# Designing an antibody Fv against a bacterial GIY-YIG domain-containing protein

The binder covers a surface of this GIY-YIG domain-containing protein formed by its hydrophobic C-terminal end, nearby helices and a neighbouring strand, with charged residues among them.

Target: MVWSLYILRCGDGTLYTGVATDVARRLGEHQAQGPKAAKYVRGRAPLELVHTREVGTRSEALKEEWRIKRLSRAQKEALLLV

Starting Fv: VH: QVQLVQSGAEVKKPGSSVKVSCKASGGSSSLPGVSWVRQAPGQGLEWMGWIMTVLNKTNYAQKFQGRVIITADESSNTAYMELNSLKSEDTAVYYCAKKTPLKIGGTVTVVSYELTIWGQGTMVTVSS VL: DIVLTQTPLSLPVSLGDQASISCRSSQSLLDINGYNSLHWYLQKPGQSPKLLIYKASNRASGVPDRFSGSGSGTDFTLKISRVEAEDLGVYFCSQDTDNRRLTFGAGTKLELK

Predicted complex (target, then binder):
């Protein structure tokens, strides 16, 4: 089971980082804006997937998520320019 | 305004290597990510790979896997593409290109990142 | 890899003609956000490629409105309503849907009759 990292651009322009085994399913949960959506993204629709990549195990994905969340806004924007 | 300036033309023998540089200058001269694309004379465009500088991660086209090395030097805002074990069919113009954000439709919050800035190209000729 | 097939490979025109170029993809280019990741470039002789249309139908900055892109999924079209001399060159479609791995069509040369 491969975990992926993804980044959403929220309606207010902020960036949200998450991990999932099925990015399409997870994005659908966020866009529904119900209890399955992450607290951060609620009230920040519309949501756009701007970055995704396969990482590996759950542990590896959580490490990568933590790494990305520590990046500055400018560094996160740089990830979107590839 | 950002520009990508590439190193000059090279003539190489089969079996050797070439390393082409691509320097960002002007404006905000950072180089967060670069794609490399080549074009043989009279032929189409062929993507070689890219580098994501922030994470030092690369992605190479399968055709070039094992022969291409893409690197970047943040201190000089320069990316490099090295192609090893050159053959005559590697004769081409090599381009670097970078993405910039573009708006989609009339909304200010929906953004696409597209290859809008291209270097001038570097001719590499491989002949015996 | 996703294959892009352009037709025609050569399109001779007179100035003022309408021109139409087709790009057909081996797989759907519709992304998860609902946009088609199909782009058009123009390469004039001796120049680097220049982005013309992105996400199937959006004109890049400075591109005249005589250029329009359309299509979805696997079939895409670039139209020029009235060809001008500066429009001559080679047109490439491209995609970057498959894990940001780019592929290009073979090109369509727009040239004078």

Numbering is sequential along each chain, not an antibody scheme. Binder residues are marked VH or VL, and unmarked residues belong to the target. All structures and outcomes here are computed predictions, not measurements. Each mutant is built from and compared with the reference, the best design so far.

## 1. VH V34->A + VL T97->D

Neither original residue keeps steady contact with the target. According to the prediction, the pair makes the binder better at holding the target, and this mutant becomes the reference. The new residues make no steady contact either, so direct contacts do not explain the gain.

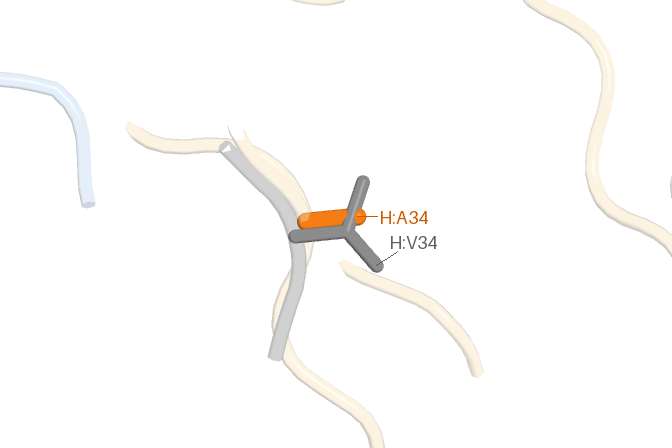
VH V34->A, with the old side chain gray and the new one orange; target residues, blue in close-ups, are too distant to appear here. Throughout, dashed lines are the polar contacts of just the one model drawn; the discussion ignores those that don't recur across predictions.

## 2. VH K57->T + VH V110->P

VH K57 lies against the similarly charged R53, and VH V110 grazes E48. The mutant gives predicted affinity parity, so the reference stays. VH T57 just reaches E64, while VH P110 brushes R9 and V50. Any relief of charge repulsion may be offset by lost packing.

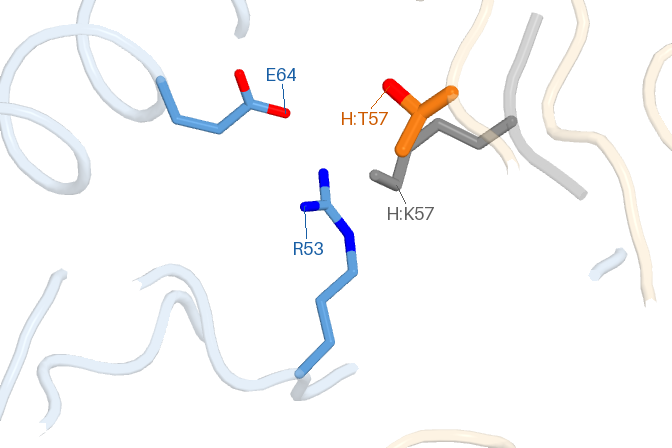
VH K57->T beside R53 and E64.

## 3. VH K57->S + VH V111->F + VH Y113->S

VH K57 meets R53, VH V111 skims R9 and E48, and VH Y113 hydrogen-bonds to R9 while resting on L80 and L81. Modelled binding deteriorates versus the reference, which is retained.

VH F111 settles against L49, V50 and T52, but VH S57 has no steady contact and VH S113 only grazes V82. VH K99 also loses its hydrogen bond to V82. Losing the tyrosine's ring and hydroxyl may outweigh the new packing, though no replacement is isolated.

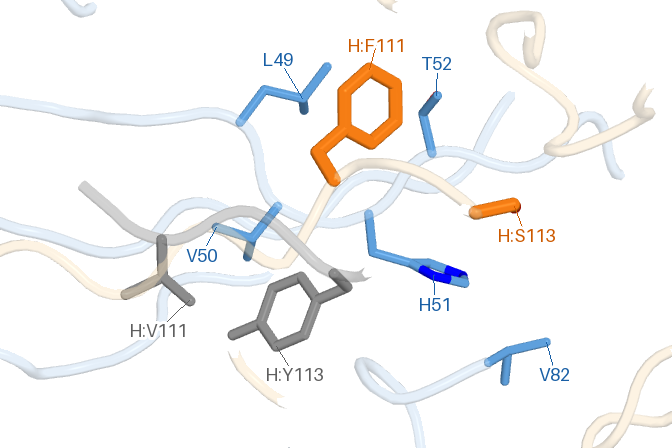
VH V111->F + VH Y113->S near L49, V50, T52 and V82, with the old binder laid onto the new pose.

## 4. VH K99->S + VL I32->L

VH K99 lies along L81 and V82 and hydrogen-bonds to the V82 backbone. VL I32 nestles among V23, A24, L27 and L49. Predicted affinity after these replacements is reduced, and neither is kept.

VH S99 still bonds to V82 but loses the packing, and VL L32 loses L27. VH Y113 also leaves R9, L80 and L81 for V82. The lysine's long stem or the isoleucine's shape may help seat the binder.

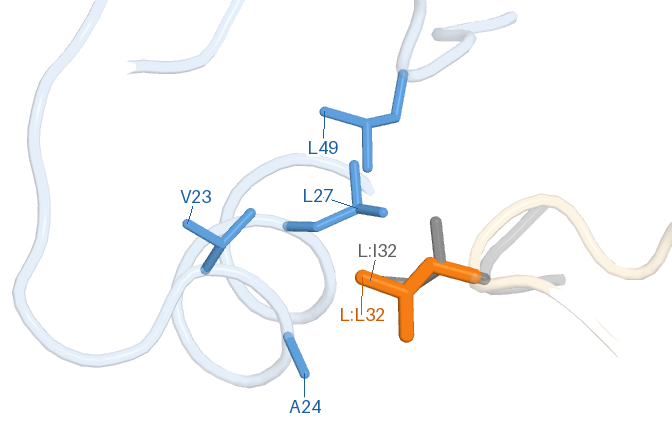
VL I32->L among V23, A24, L27 and L49.

## 5. VH K57->T + VL D98->Y

VH K57 sits against R53, and VL D98 has only glancing contact with T52. According to the prediction, the binder is no better or worse at holding the target, so the reference stands. VL Y98 packs against T52 and VL N99 gains a hydrogen bond to the E54 backbone, while VH T57 merely skims R53, E64 and R67. The gains and losses may cancel.

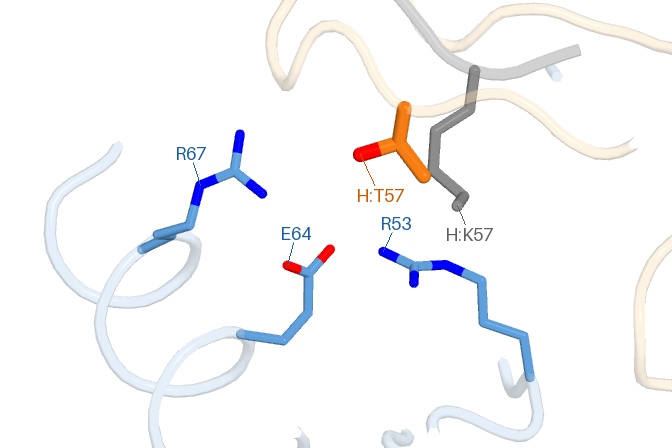
VH K57->T near R53, E64 and R67.

## 6. VH M52->D + VH T100->V + VL R100->Y

VH M52 rests on L79 and V82, and VH T100 brushes L81. VL R100 hydrogen-bonds to H51 and the backbones of V50, L79 and V82. The mutant shows a large predicted affinity loss and is dropped.

It cannot be placed reliably on the target, so its contacts are unknown. Putting a charged aspartate against hydrophobic residues is a plausible cause, but the other replacements may contribute.

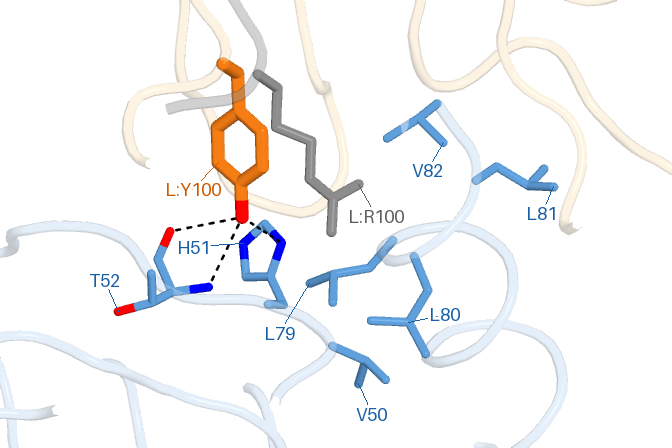
VL R100->Y with V50, H51, L79 and V82.

## 7. VH V110->N + VL R100->L

VH V110 grazes E48, while VL R100 bonds to both the strand and the C-terminal end. Computed binding improves over the reference, and both replacements carry forward.

VH N110 still grazes E48, and VL L100 only lightly meets H51, T52 and V82. Elsewhere, VH K57 gains a salt bridge with E64, and VL N99 packs against E54 and bonds to its backbone. The arginine's hydrogen bonds appear dispensable, perhaps because burying its charge is costly.

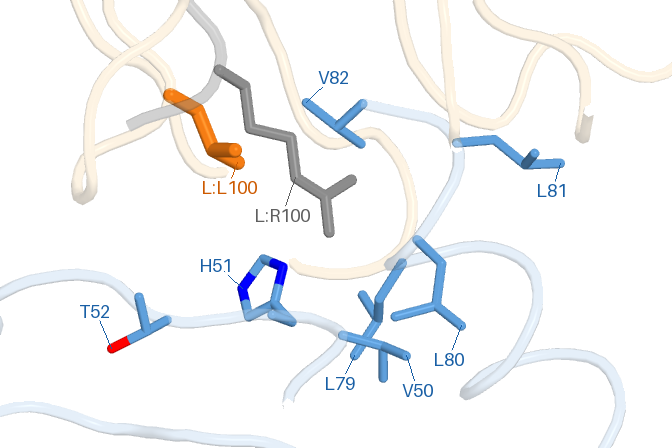
VL R100->L with H51, T52, L79 and V82.

## 8. VH N110->P + VL D98->Y + VL L100->G

All three original residues make marginal contacts: VH N110 with E48, VL D98 with T52 and R53, and VL L100 with H51, T52 and V82. Expected affinity is improved, making this the new reference.

VL Y98 lies across L49, V50 and H51, with backbone-mediated hydrogen bonds to H51 and T52. VL Y35 gains a bond to E48, and VL N99 shifts from E54 to R53. VH P110 brushes E48, and VL G100 has no steady contact. The same tyrosine packs only against T52 in mutant 5, so glycine may let the loop settle along the strand.

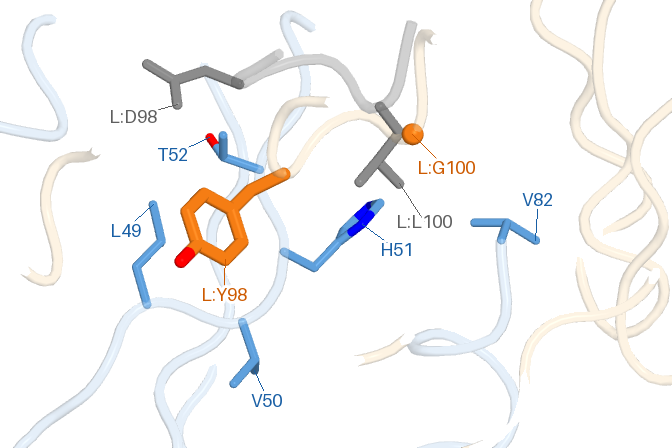
VL D98->Y + VL L100->G near L49 to T52 and V82, with the old binder laid onto the new pose.

## 9. VH L55->Q + VH P110->N

VH L55 fits against R67, I68 and L79, with a backbone hydrogen bond to R67. VH P110 skims E48. According to the prediction, the pair makes the binder worse at holding the target, and it is discarded.

VH Q55 bonds to R53 and E64 and keeps I68 and L79, but loses R67. VH N110 still skims E48, and VL Y98 loses its bond to H51. The new polar bonds may not repay the loss of leucine's fit or proline's rigidity.

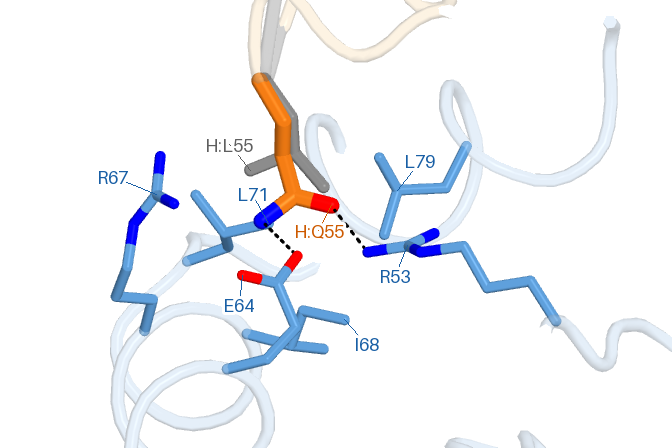
VH L55->Q among R53, E64, R67, I68 and L79.

## 10. VL N33->S + VL Y35->I

VL N33 lies against E48 and L49 and bonds to the L49 backbone, while VL Y35 bonds to E48. The result is a large predicted affinity loss, leaving the reference in place.

VL S33 bonds to Q31 instead, and VL I35, which has no hydroxyl, hardly reaches E48. VL I32 loses L49 and VL Y98 loses V50, suggesting that the original polar pair aligns VL with the strand.

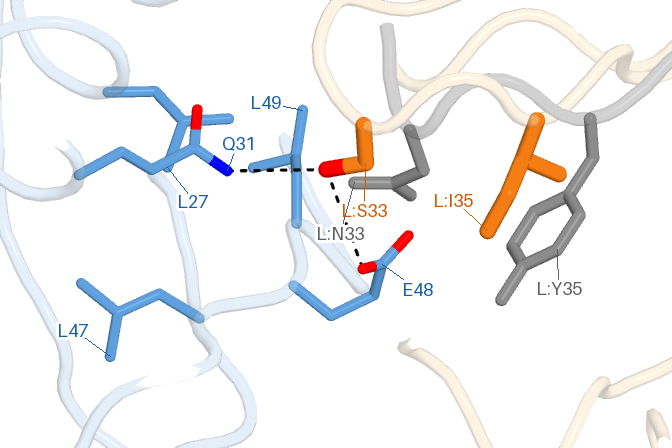
VL N33->S + VL Y35->I near Q31, E48 and L49.

## 11. VH L55->F + VL N99->L

VH L55 contacts R67, I68 and L79, and VL N99 leans on R53. Modelled binding deteriorates sharply versus the reference, so neither replacement is kept.

VH F55 meets R53, R67 and I68 but not L79, and VL L99 has no steady contact. VH V54 loses L71, and VH K57 loses its salt bridge. The aromatic ring may be too bulky for this site.

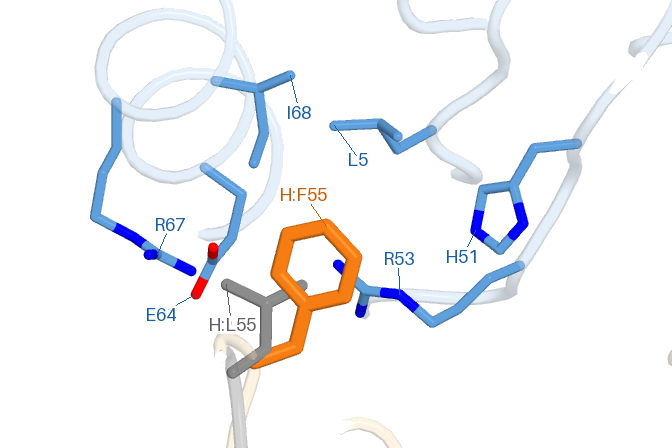
VH L55->F near R53, R67 and I68, with the old binder laid onto the new pose.

## 12. VL Y98->K + VL N99->D

VL Y98 runs along L49 to T52, and VL N99 touches R53. Predicted affinity after these replacements is greatly reduced, and the reference stays.

VL K98 packs against T52 and forms a salt bridge with E54, while VL D99 only brushes T52 to E54. The bridge from VH K57 to E64 disappears. A new charge pair seems a poor substitute for aromatic packing along the strand.

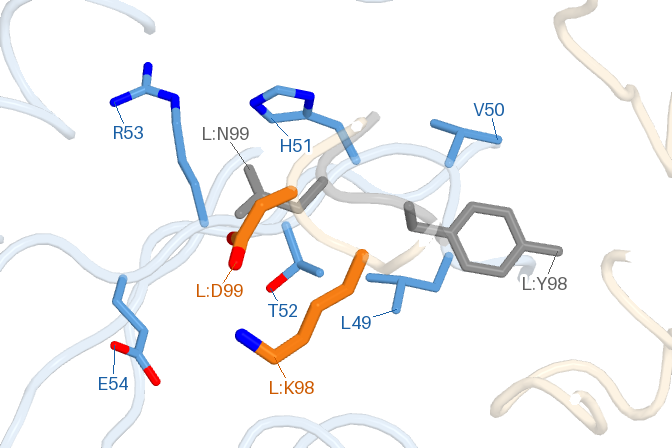
VL Y98->K + VL N99->D along L49 to E54.

## 13. VH L55->E + VH K99->L

VH L55 sits against R67, I68 and L79, and VH K99 holds L81 and V82. According to the prediction, the binder becomes far worse at holding the target, and the mutant is set aside.

No dependable binding arrangement emerges. Glutamate would bring charge to a partly hydrophobic patch, and a leucine side chain cannot hydrogen-bond to V82, so either could be responsible.

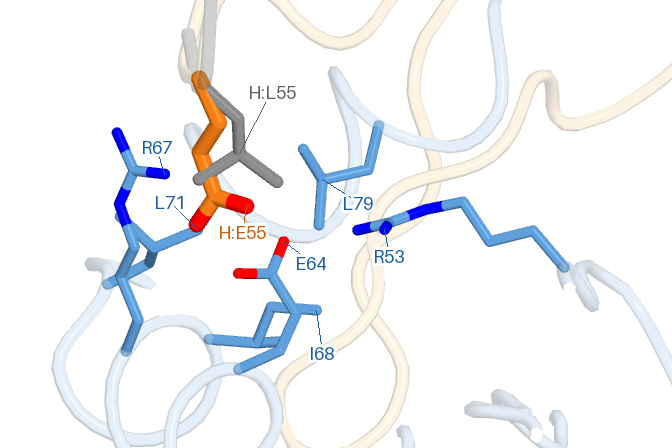
VH L55->E near R67, I68 and L79, with the mutant laid onto the earlier design's pose.

## 14. VH P101->I + VL Y35->L

VH P101 grazes L81, and VL Y35 hydrogen-bonds to E48. The mutant shows a large predicted affinity loss and is not carried forward.

Its position on the target is uncertain, so contacts offer no explanation. Both mutants lacking VL Y35 fare badly, which suggests that its bond matters, although removing the proline could also reshape the VH loop.

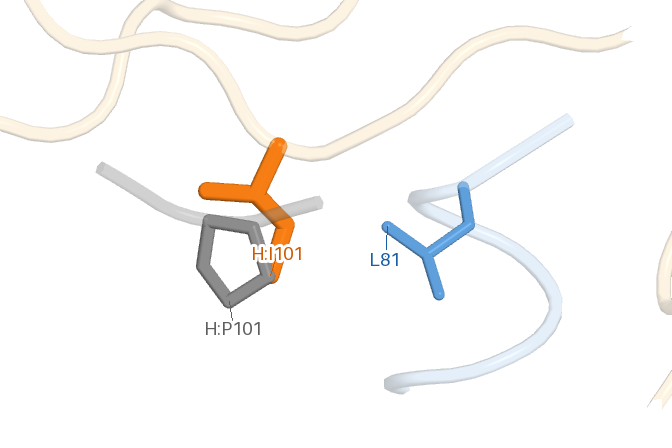
VH P101->I beside L81.

## 15. VH K57->T + VH K98->M

VH K57 forms a salt bridge with E64 but lies near the positive R53 and R67. VH K98 has no steady target contact. Computed binding improves over the reference, and both replacements are kept.

VH T57 hydrogen-bonds to E64, VH W50 gains R53 and VH L55 gains L71, although some contacts lapse, including VL N99 with R53. Threonine may satisfy E64 without repelling the arginines. However, mutants 2 and 5 carry it with no gain, so the changed background or an indirect effect of VH M98, still without steady contact, may matter.

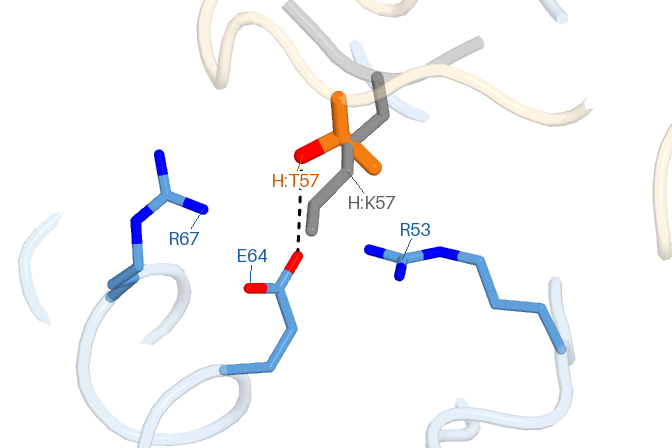
VH K57->T with R53, E64 and R67.

## The final design and what the predictions favor

Mutant 15 is the best overall and is predicted to bind far better than the start, with a confidently modelled interface. It carries VH V34->A + VH K57->T + VH K98->M + VH V110->P + VL T97->D + VL D98->Y + VL R100->G.

Final Fv: VH: QVQLVQSGAEVKKPGSSVKVSCKASGGSSSLPGASWVRQAPGQGLEWMGWIMTVLNTTNYAQKFQGRVIITADESSNTAYMELNSLKSEDTAVYYCAMKTPLKIGGTVTPVSYELTIWGQGTMVTVSS VL: DIVLTQTPLSLPVSLGDQASISCRSSQSLLDINGYNSLHWYLQKPGQSPKLLIYKASNRASGVPDRFSGSGSGTDFTLKISRVEAEDLGVYFCSQDDYNGRLTFGAGTKLELK

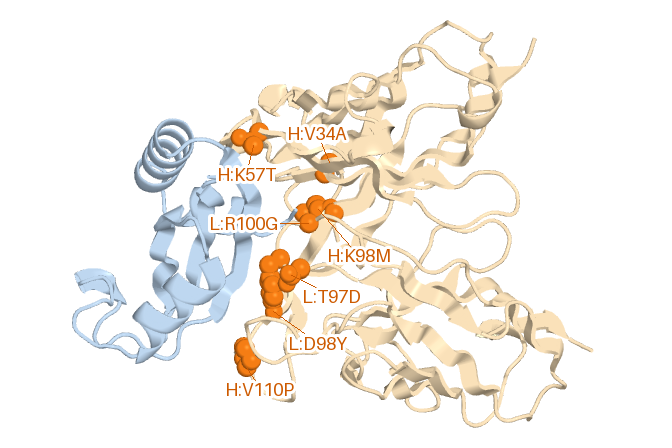
The final complex, with the target pale blue, the binder pale orange and side chains that differ from the start as orange spheres.

Every mutant combines replacements, so preferences at single positions are inferences. The predictions favor hydrophobic cover for the target's C-terminal region, supplied by VH P32, VH W50, VH M52, VH V54 and a medium-sized aliphatic residue, VH L55. Beside these, VH K99 and VH Y113 combine packing with hydrogen bonds to V82 and R9, respectively.

Along the strand, they favor aromatic VL Y98 with tiny VL G100 nearby, branched VL I32 against L27 and L49, and hydrogen bonds from VL N33 and VL Y35 to L49 and E48. Neutral, polar VH T57 suits the mixed charges around E64 in the final background.

They disfavor acidic residues at VH 52 or VH 55, polar or bulky substitutes for VH L55, and replacements that strip VH K99, VH Y113, VL N33, VL Y35 or VL Y98 of their packing or hydrogen bonds.